# A minibinder interface with a nucleotidyltransferase substrate binding protein

The target was a nucleotidyltransferase substrate binding protein. Its binding site was largely helical, with aromatic and charged side chains lying beside an exposed loop.

Target sequence: MVYLIDNIDISNLLKARSKFEDFRLNLDTEQNKAGAIQAFEYCYELAWKTMKRLLEVQGKNAYTPREVFRESAAAGLISDPAVWFDCIKIRNLTVHTYDVKNVEQVIATFDDFSSMLHDFFRNLERLK

The binder, 68 residues long, met this site with three strands, a helix and adjoining loops.

Starting sequence: MKRKLTVEIDGVKYNPYFDALSIRLKYRIEGEEDDEFLYVNFPSDASFDKIKKEVDEEIDDLKKAAER

Nothing was tested at the bench, so all structures and changes in binding are computational predictions. Each step introduced script-chosen mutations into the current lead, the best binder so far, which was initially the starting design.

## The aromatic loop and neighboring strands

Step 1 changed binder Lys13 to Arg, Phe18 to Ile and Phe37 to Pro. Lys13 had paired with target Glu41, Phe18 had nestled among target Ala16, Lys19, Ala39 and Tyr42, and Phe37 had touched target Asn92. Predicted binding was reduced. Arg13 and Pro37 kept those partners, but Ile18 lost both alanines. Poorer filling of that patch, or proline disturbing the third strand, may have been responsible.

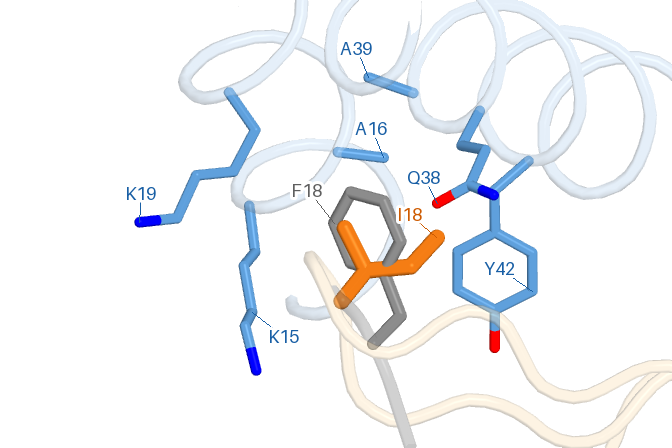
Phe18 to Ile near target Ala16, Lys19, Ala39 and Tyr42, with the old side chain gray, the new one orange and target residues blue. Throughout, dashed lines are the polar contacts of just the one model drawn; only those that persist from model to model count as bonds in the text.

Step 2 combined Ala20 to Glu, against target Tyr42, with Glu58 to Asp, at salt bridges to target Lys49 and Lys52. The pair was predicted to be neutral. Glu20 added a hydrogen bond to Tyr42, while the shorter Asp58 reached only Lys49, so gain and loss may have cancelled.

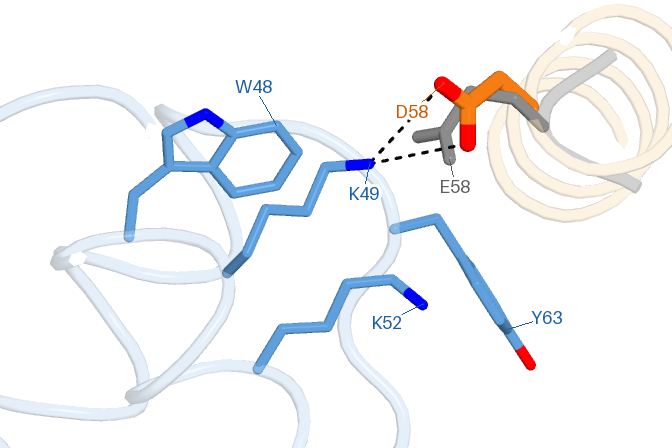
Glu58 to Asp beside target Lys49 and Lys52.

In step 3, Tyr27 to Gln accompanied Tyr39 to Ser. Tyr27 had rested on target Thr64, while Tyr39 had lain against target Glu45 and Arg91 and hydrogen-bonded to Asn92. The variant scored far below the current lead. It could not be placed reliably on the target, though removing two large rings plausibly cost too much packing.

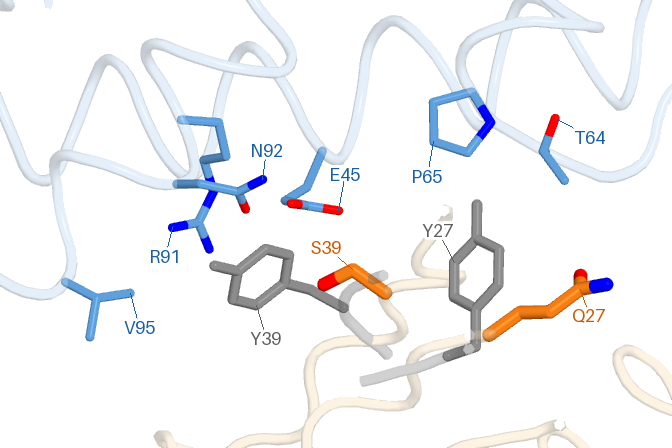
Tyr39 to Ser and Tyr27 to Gln, overlaid on the earlier design's pose, with target Glu45, Thr64, Arg91 and Asn92.

Step 4 introduced Tyr17 to Phe and Leu38 to Ser. The tyrosine had contacted target Phe23, Gly35 and Gln38, and the leucine target Trp48 and Pro65. These mutations were predicted to destabilize the complex. Phe17 kept its partners, whereas Ser38 merely grazed target Lys49, suggesting that lost hydrophobic contact at position 38 was the main cost.

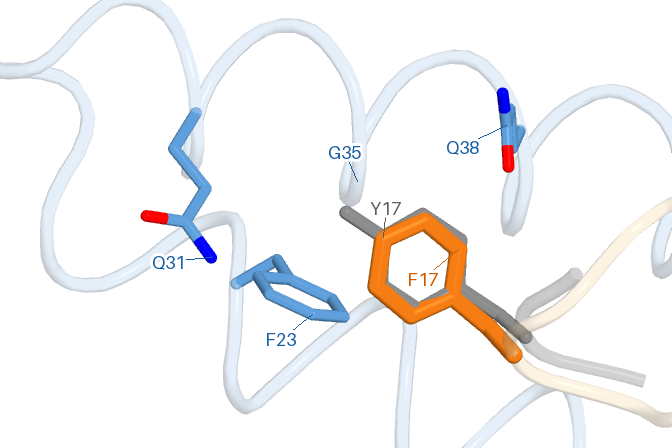
Tyr17 to Phe with target Phe23, Gly35 and Gln38.

Step 5 paired Tyr17 to Phe, on that same patch, with Asp45 to Pro, at a binder loop position without steady target contact. The combination was expected to hurt binding. Phe17 again packed as before and Pro45 made no lasting contact, but binder Asn15, Ala20 and Asn41 lost interactions. Proline may have altered the loop and shifted the binder.

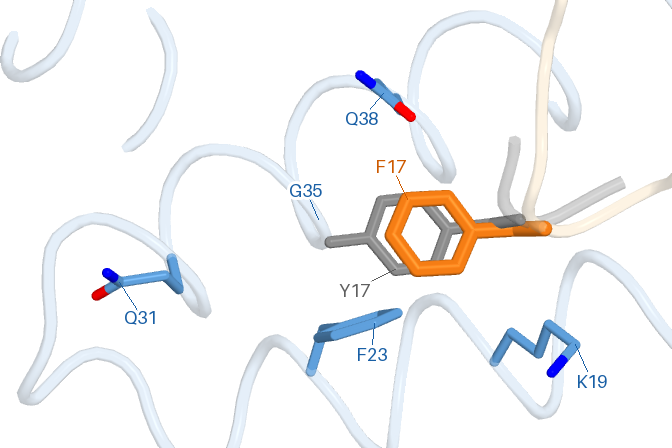
Tyr17 to Phe amid target Lys19, Phe23, Gly35 and Gln38.

In step 6, Tyr17 to Phe came with Asp49 to Glu, outside the contact surface, and Ala65 to Tyr, on target Tyr63. Predicted binding was essentially unchanged. Tyr65 extended to target Thr64 and Glu67, but binder Tyr27 left Thr64 and binder Glu58 left target Lys52, perhaps offsetting the gain. Phe17 held its contacts, suggesting that the hydroxyl there was dispensable.

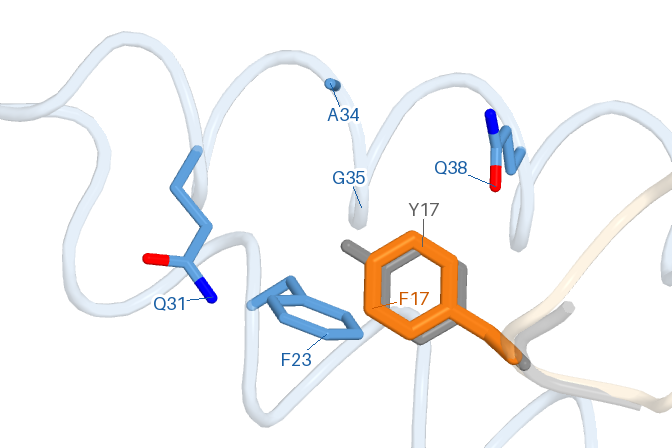
Tyr17 to Phe near target Phe23, Ala34, Gly35 and Gln38.

## The third strand and its surroundings

Step 7 changed Lys13 to Arg, Tyr39 to Gln and Leu62 to Tyr. On the target, Lys13 had engaged Glu41, Tyr39 had met Glu45, Arg91 and Asn92, and Leu62 had only brushed Thr64. The set was predicted to be deleterious. Arg13 had no steady partner, Gln39 retained only Glu45, adding a backbone hydrogen bond, and Tyr62 pressed against Thr64. Binder Tyr27 lost that threonine, possibly displaced by the new ring.

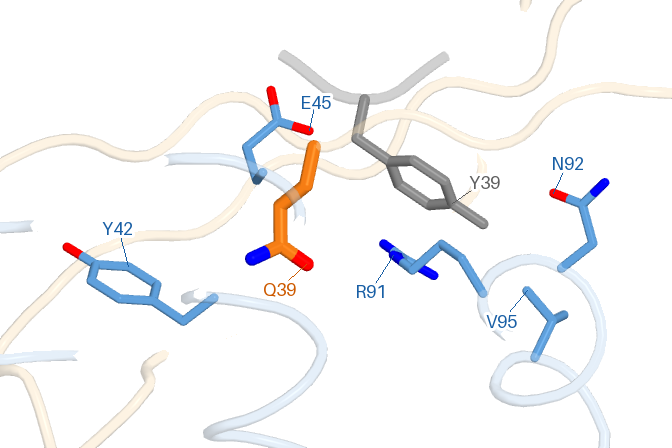
Tyr39 to Gln with target Glu45, Arg91 and Asn92.

Step 8 comprised Asn15 to Gln, Tyr39 to Glu and Leu62 to Asn. Asn15 had hydrogen-bonded to the backbone of target Gln38, with Tyr39 beside target Arg91 and Leu62 near target Thor64. Predicted binding was sharply reduced. No dependable pose emerged, leaving the cause uncertain. Since Leu62 made so little target contact, a polar replacement may have disturbed the binder's own packing.

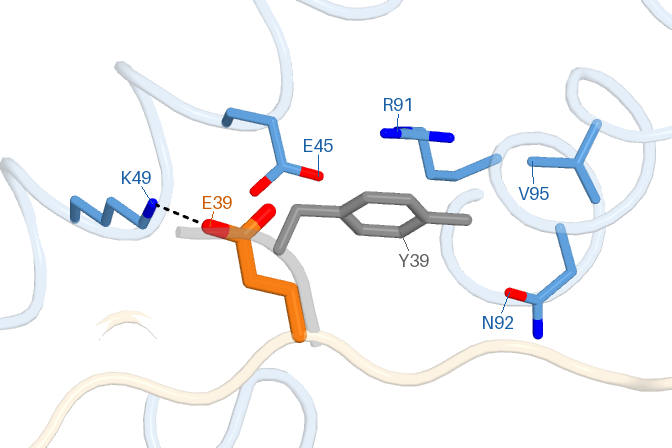
Tyr39 to Glu near target Glu45, Lys49, Arg91 and Asn92.

In step 9, Phe18 to Val altered the residue spanning target Ala16, Lys19, Ala39 and Tyr42, and Leu38 to Phe the one on target Trp48 and Pro65. This design scored below the current lead. Phe38 preserved its contacts, but Val18 touched only Tyr42. Like isoleucine, valine seemed too small to replace the ring at position 18, although neither was tested alone.

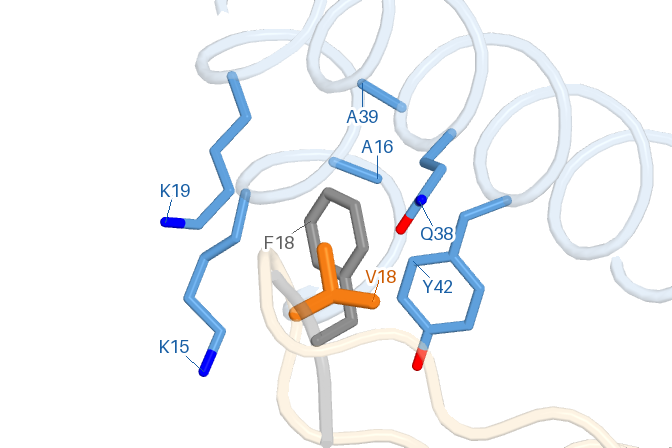
Phe18 to Val among target Ala16, Lys19, Ala39 and Tyr42.

Step 10 made the mutations Glu36 to Ala and Glu58 to Phe. The first glutamate had formed a salt bridge with target Arg66, the second with target Lys49 and Lys52. The variant scored about level with the current lead. Ala36 had no steady contact, Phe58 lay along Lys49, and binder Tyr39 gained a backbone hydrogen bond to that lysine. Either the bridges contributed little or the new contacts compensated.

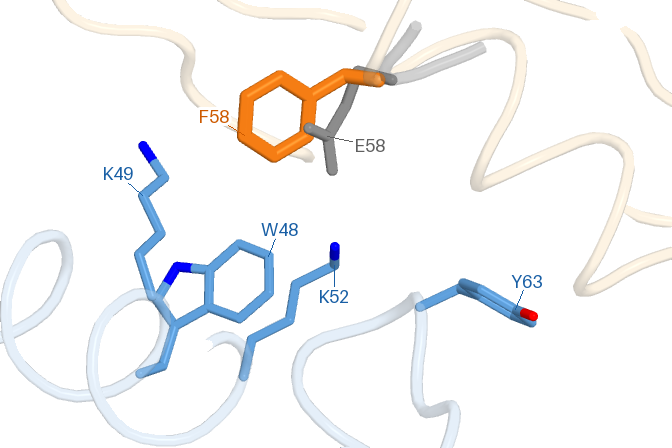
Glu58 to Phe beside target Trp48, Lys49 and Lys52.

Step 11 joined Tyr39 to Ile, facing target Glu45, Arg91 and Asn92, with Leu62 to Pro, at the edge of target Thr64. Together they were predicted to destabilize the complex severely. The bound arrangement could not be established. Proline probably disrupted the binder's helix, and isoleucine could not supply the tyrosine's side-chain hydrogen bond.

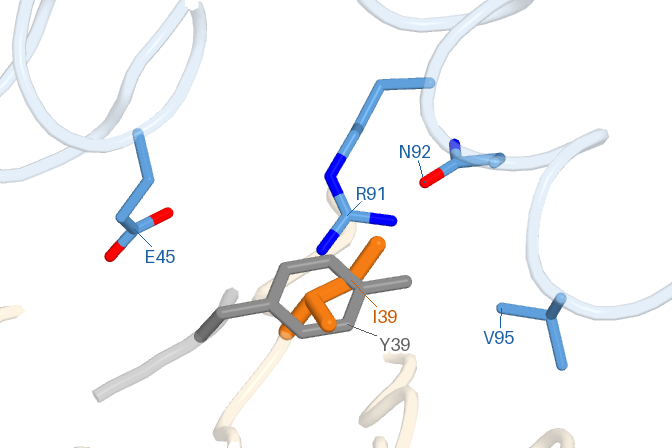
Tyr39 to Ile with target Glu45, Arg91 and Asn92.

## Contacts around target Tyr63 and Val95

Step 12 changed Arg24 to Leu and Asp61 to Thr. Arg24 had leaned on target Val95, while Asp61 had paired with target Lys52 and touched Tyr63. Predicted binding was reduced. Both replacements kept the packing, but Lys52 lost its salt bridges to binder positions 61 and 58. Because losing the latter had been tolerated earlier, leaving this lysine wholly unpaired was a plausible cause.

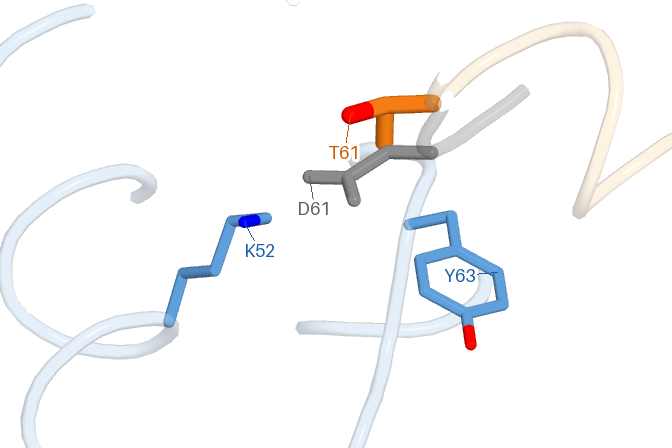
Asp61 to Thr beside target Lys52 and Tyr63.

In step 13, Leu62 to Tyr and Lys64 to Leu replaced residues that had skimmed target Thr64 and rested on target Tyr63, respectively. The mutations were expected to hurt. Both new side chains packed against those partners, yet binder Tyr27, Phe37 and Asn41 lost contacts. As in step 7, the bulk of Tyr62 may have shifted the interface.

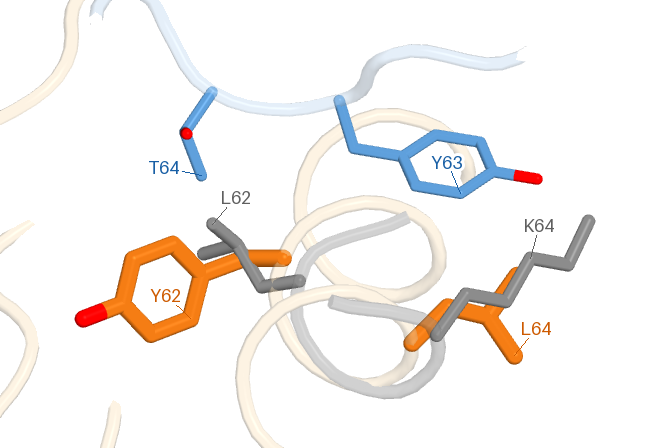
Lys64 to Leu and Leu62 to Tyr with target Tyr63 and Thr64.

Step 14 combined Arg24 to Asn, Glu36 to Lys and Arg68 to Glu. Arg24 had contacted target Val95, and Glu36 target Arg66. Arg68 had engaged the target's Asn61 backbone, Tyr63 ring and Glu67 carboxylate. The result was predicted to be deleterious. Asn24 scarcely reached Val95, Lys36 had no steady partner, and Glu68 lost the arginine's interactions while sitting near Glu67, which probably repelled it.

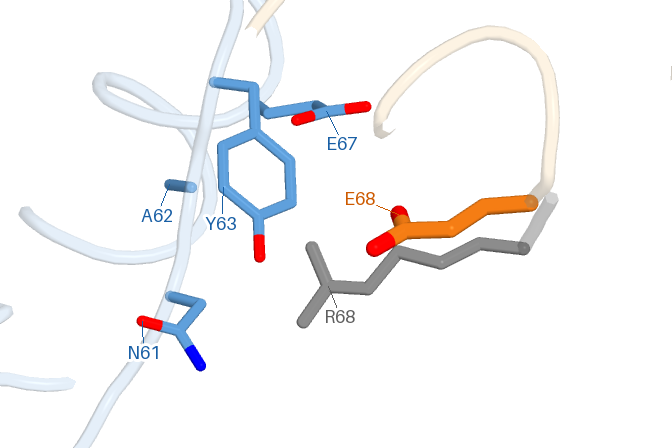
Arg68 to Glu near target Asn61, Tyr63 and Glu67.

## The strands facing target Glu41, Arg91 and Asn92

Step 15, still made on the starting design, changed Lys13 to Arg and Tyr39 to Glu. The lysine had paired with target Glu41, and the tyrosine had contacted target Glu45, Arg91 and Asn92. Predicted binding was improved, and this variant became the current lead. Arg13 kept Glu41, while Glu39 formed a salt bridge with Arg91 and a backbone hydrogen bond to Glu45. Binder Glu36 and Phe37 gained contacts, and Asn15, Asn41 and Glu58 lost some.

The new bridge may have outweighed repulsion between Glu39 and Glu45 and between Arg13 and Arg91. Both mutations had appeared in lower-scoring variants, so the accompanying changes evidently mattered, and neither could be credited alone.

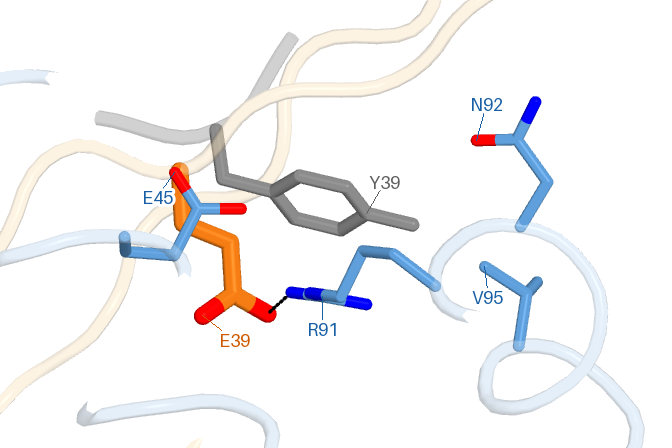
Tyr39 to Glu with target Glu45, Arg91, Asn92 and Val95.

Step 16 applied Arg13 to Glu, Leu62 to Ala and Lys64 to Val to this lead. The old residues had bridged to target Glu41, brushed target Tyr63 and Thr64, and lain on Tyr63, respectively. The variant scored far below the current lead and had no reliable pose. Glu13 would probably be repelled by Glu41, and the smaller side chains may have loosened the helix's packing.

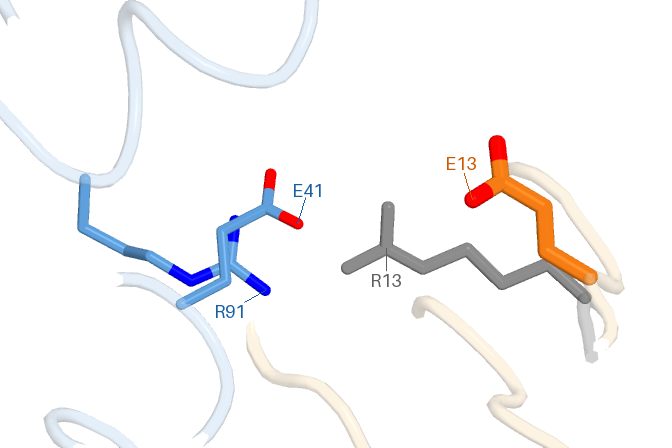
Arg13 to Glu beside target Glu41 and Arg91.

Step 17 introduced Ala20 to Val, Phe37 to Tyr and Leu38 to Ile. In the current lead, Ala20 had touched target Tyr42, Phe37 target Asn92 and Val95, and Leu38 target Trp48. The set was predicted to be beneficial and was carried forward. Those contacts persisted, Tyr37 added a backbone hydrogen bond with Asn92, and Ile38 also reached target Pro65. These conservative mutations may have seated the strands more snugly, though their contributions were not separated.

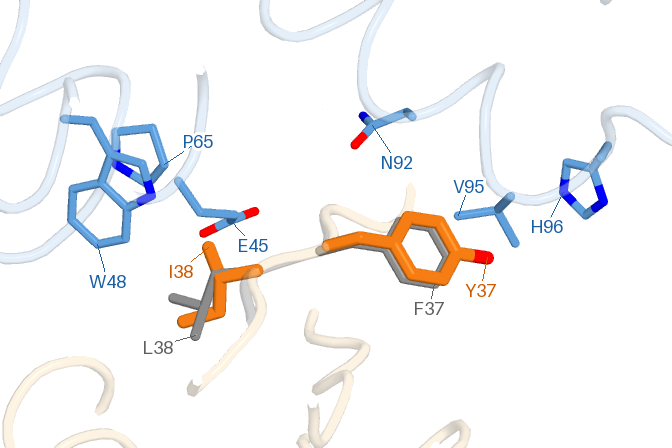
Phe37 to Tyr and Leu38 to Ile with target Trp48, Pro65, Asn92 and Val95.

## The interface as a whole

The best design came from step 17 and scored far above the start in predicted binding, with a confidently modelled interface. It carried Lys13 to Arg, Ala20 to Val, Phe37 to Tyr, Leu38 to Ile and Tyr39 to Glu.

Final sequence: MKRKLTVEIDGVRYNPYFDVLSIRLKYRIEGEEDDEYIEVNFPSDASFDKIKKEVDEEIDDLKKAAER

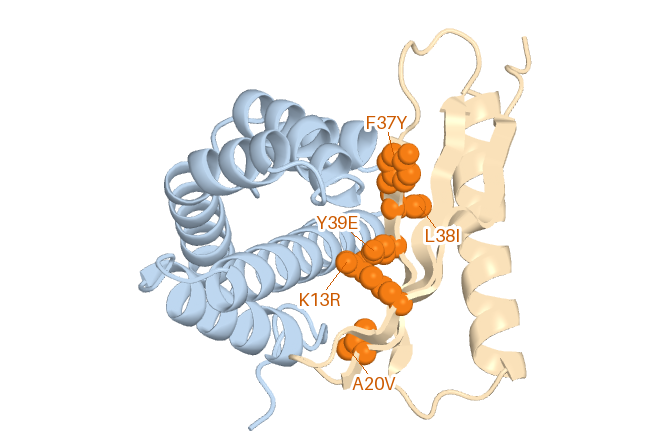
The final complex, with the target pale blue, the binder pale orange and side chains that differ from the start as orange spheres.

The predictions favored aromatic rings at binder positions 17 and 18, against target Phe23 and Tyr42, with a compact residue such as valine at 20. On the third strand they favored an aromatic at 37 over target Asn92 and Val95, and a hydrophobic side chain at 38 against target Trp48 and Pro65. Glutamate at 39, facing target Arg91, was favored together with arginine at 13, facing target Glu41. An acid at 61 for target Lys52 and arginine at 68 for target Glu67 appeared worth keeping, as did Tyr27 on target Thr64, whereas the acids at 36 and 58 seemed replaceable.

With the caveat that mutations always came in groups, the predictions disfavored smaller aliphatic residues at 18, serine at 38, acids at 13 or 68, prolines at 37, 45 or 62, and every tested replacement of binder Leu62.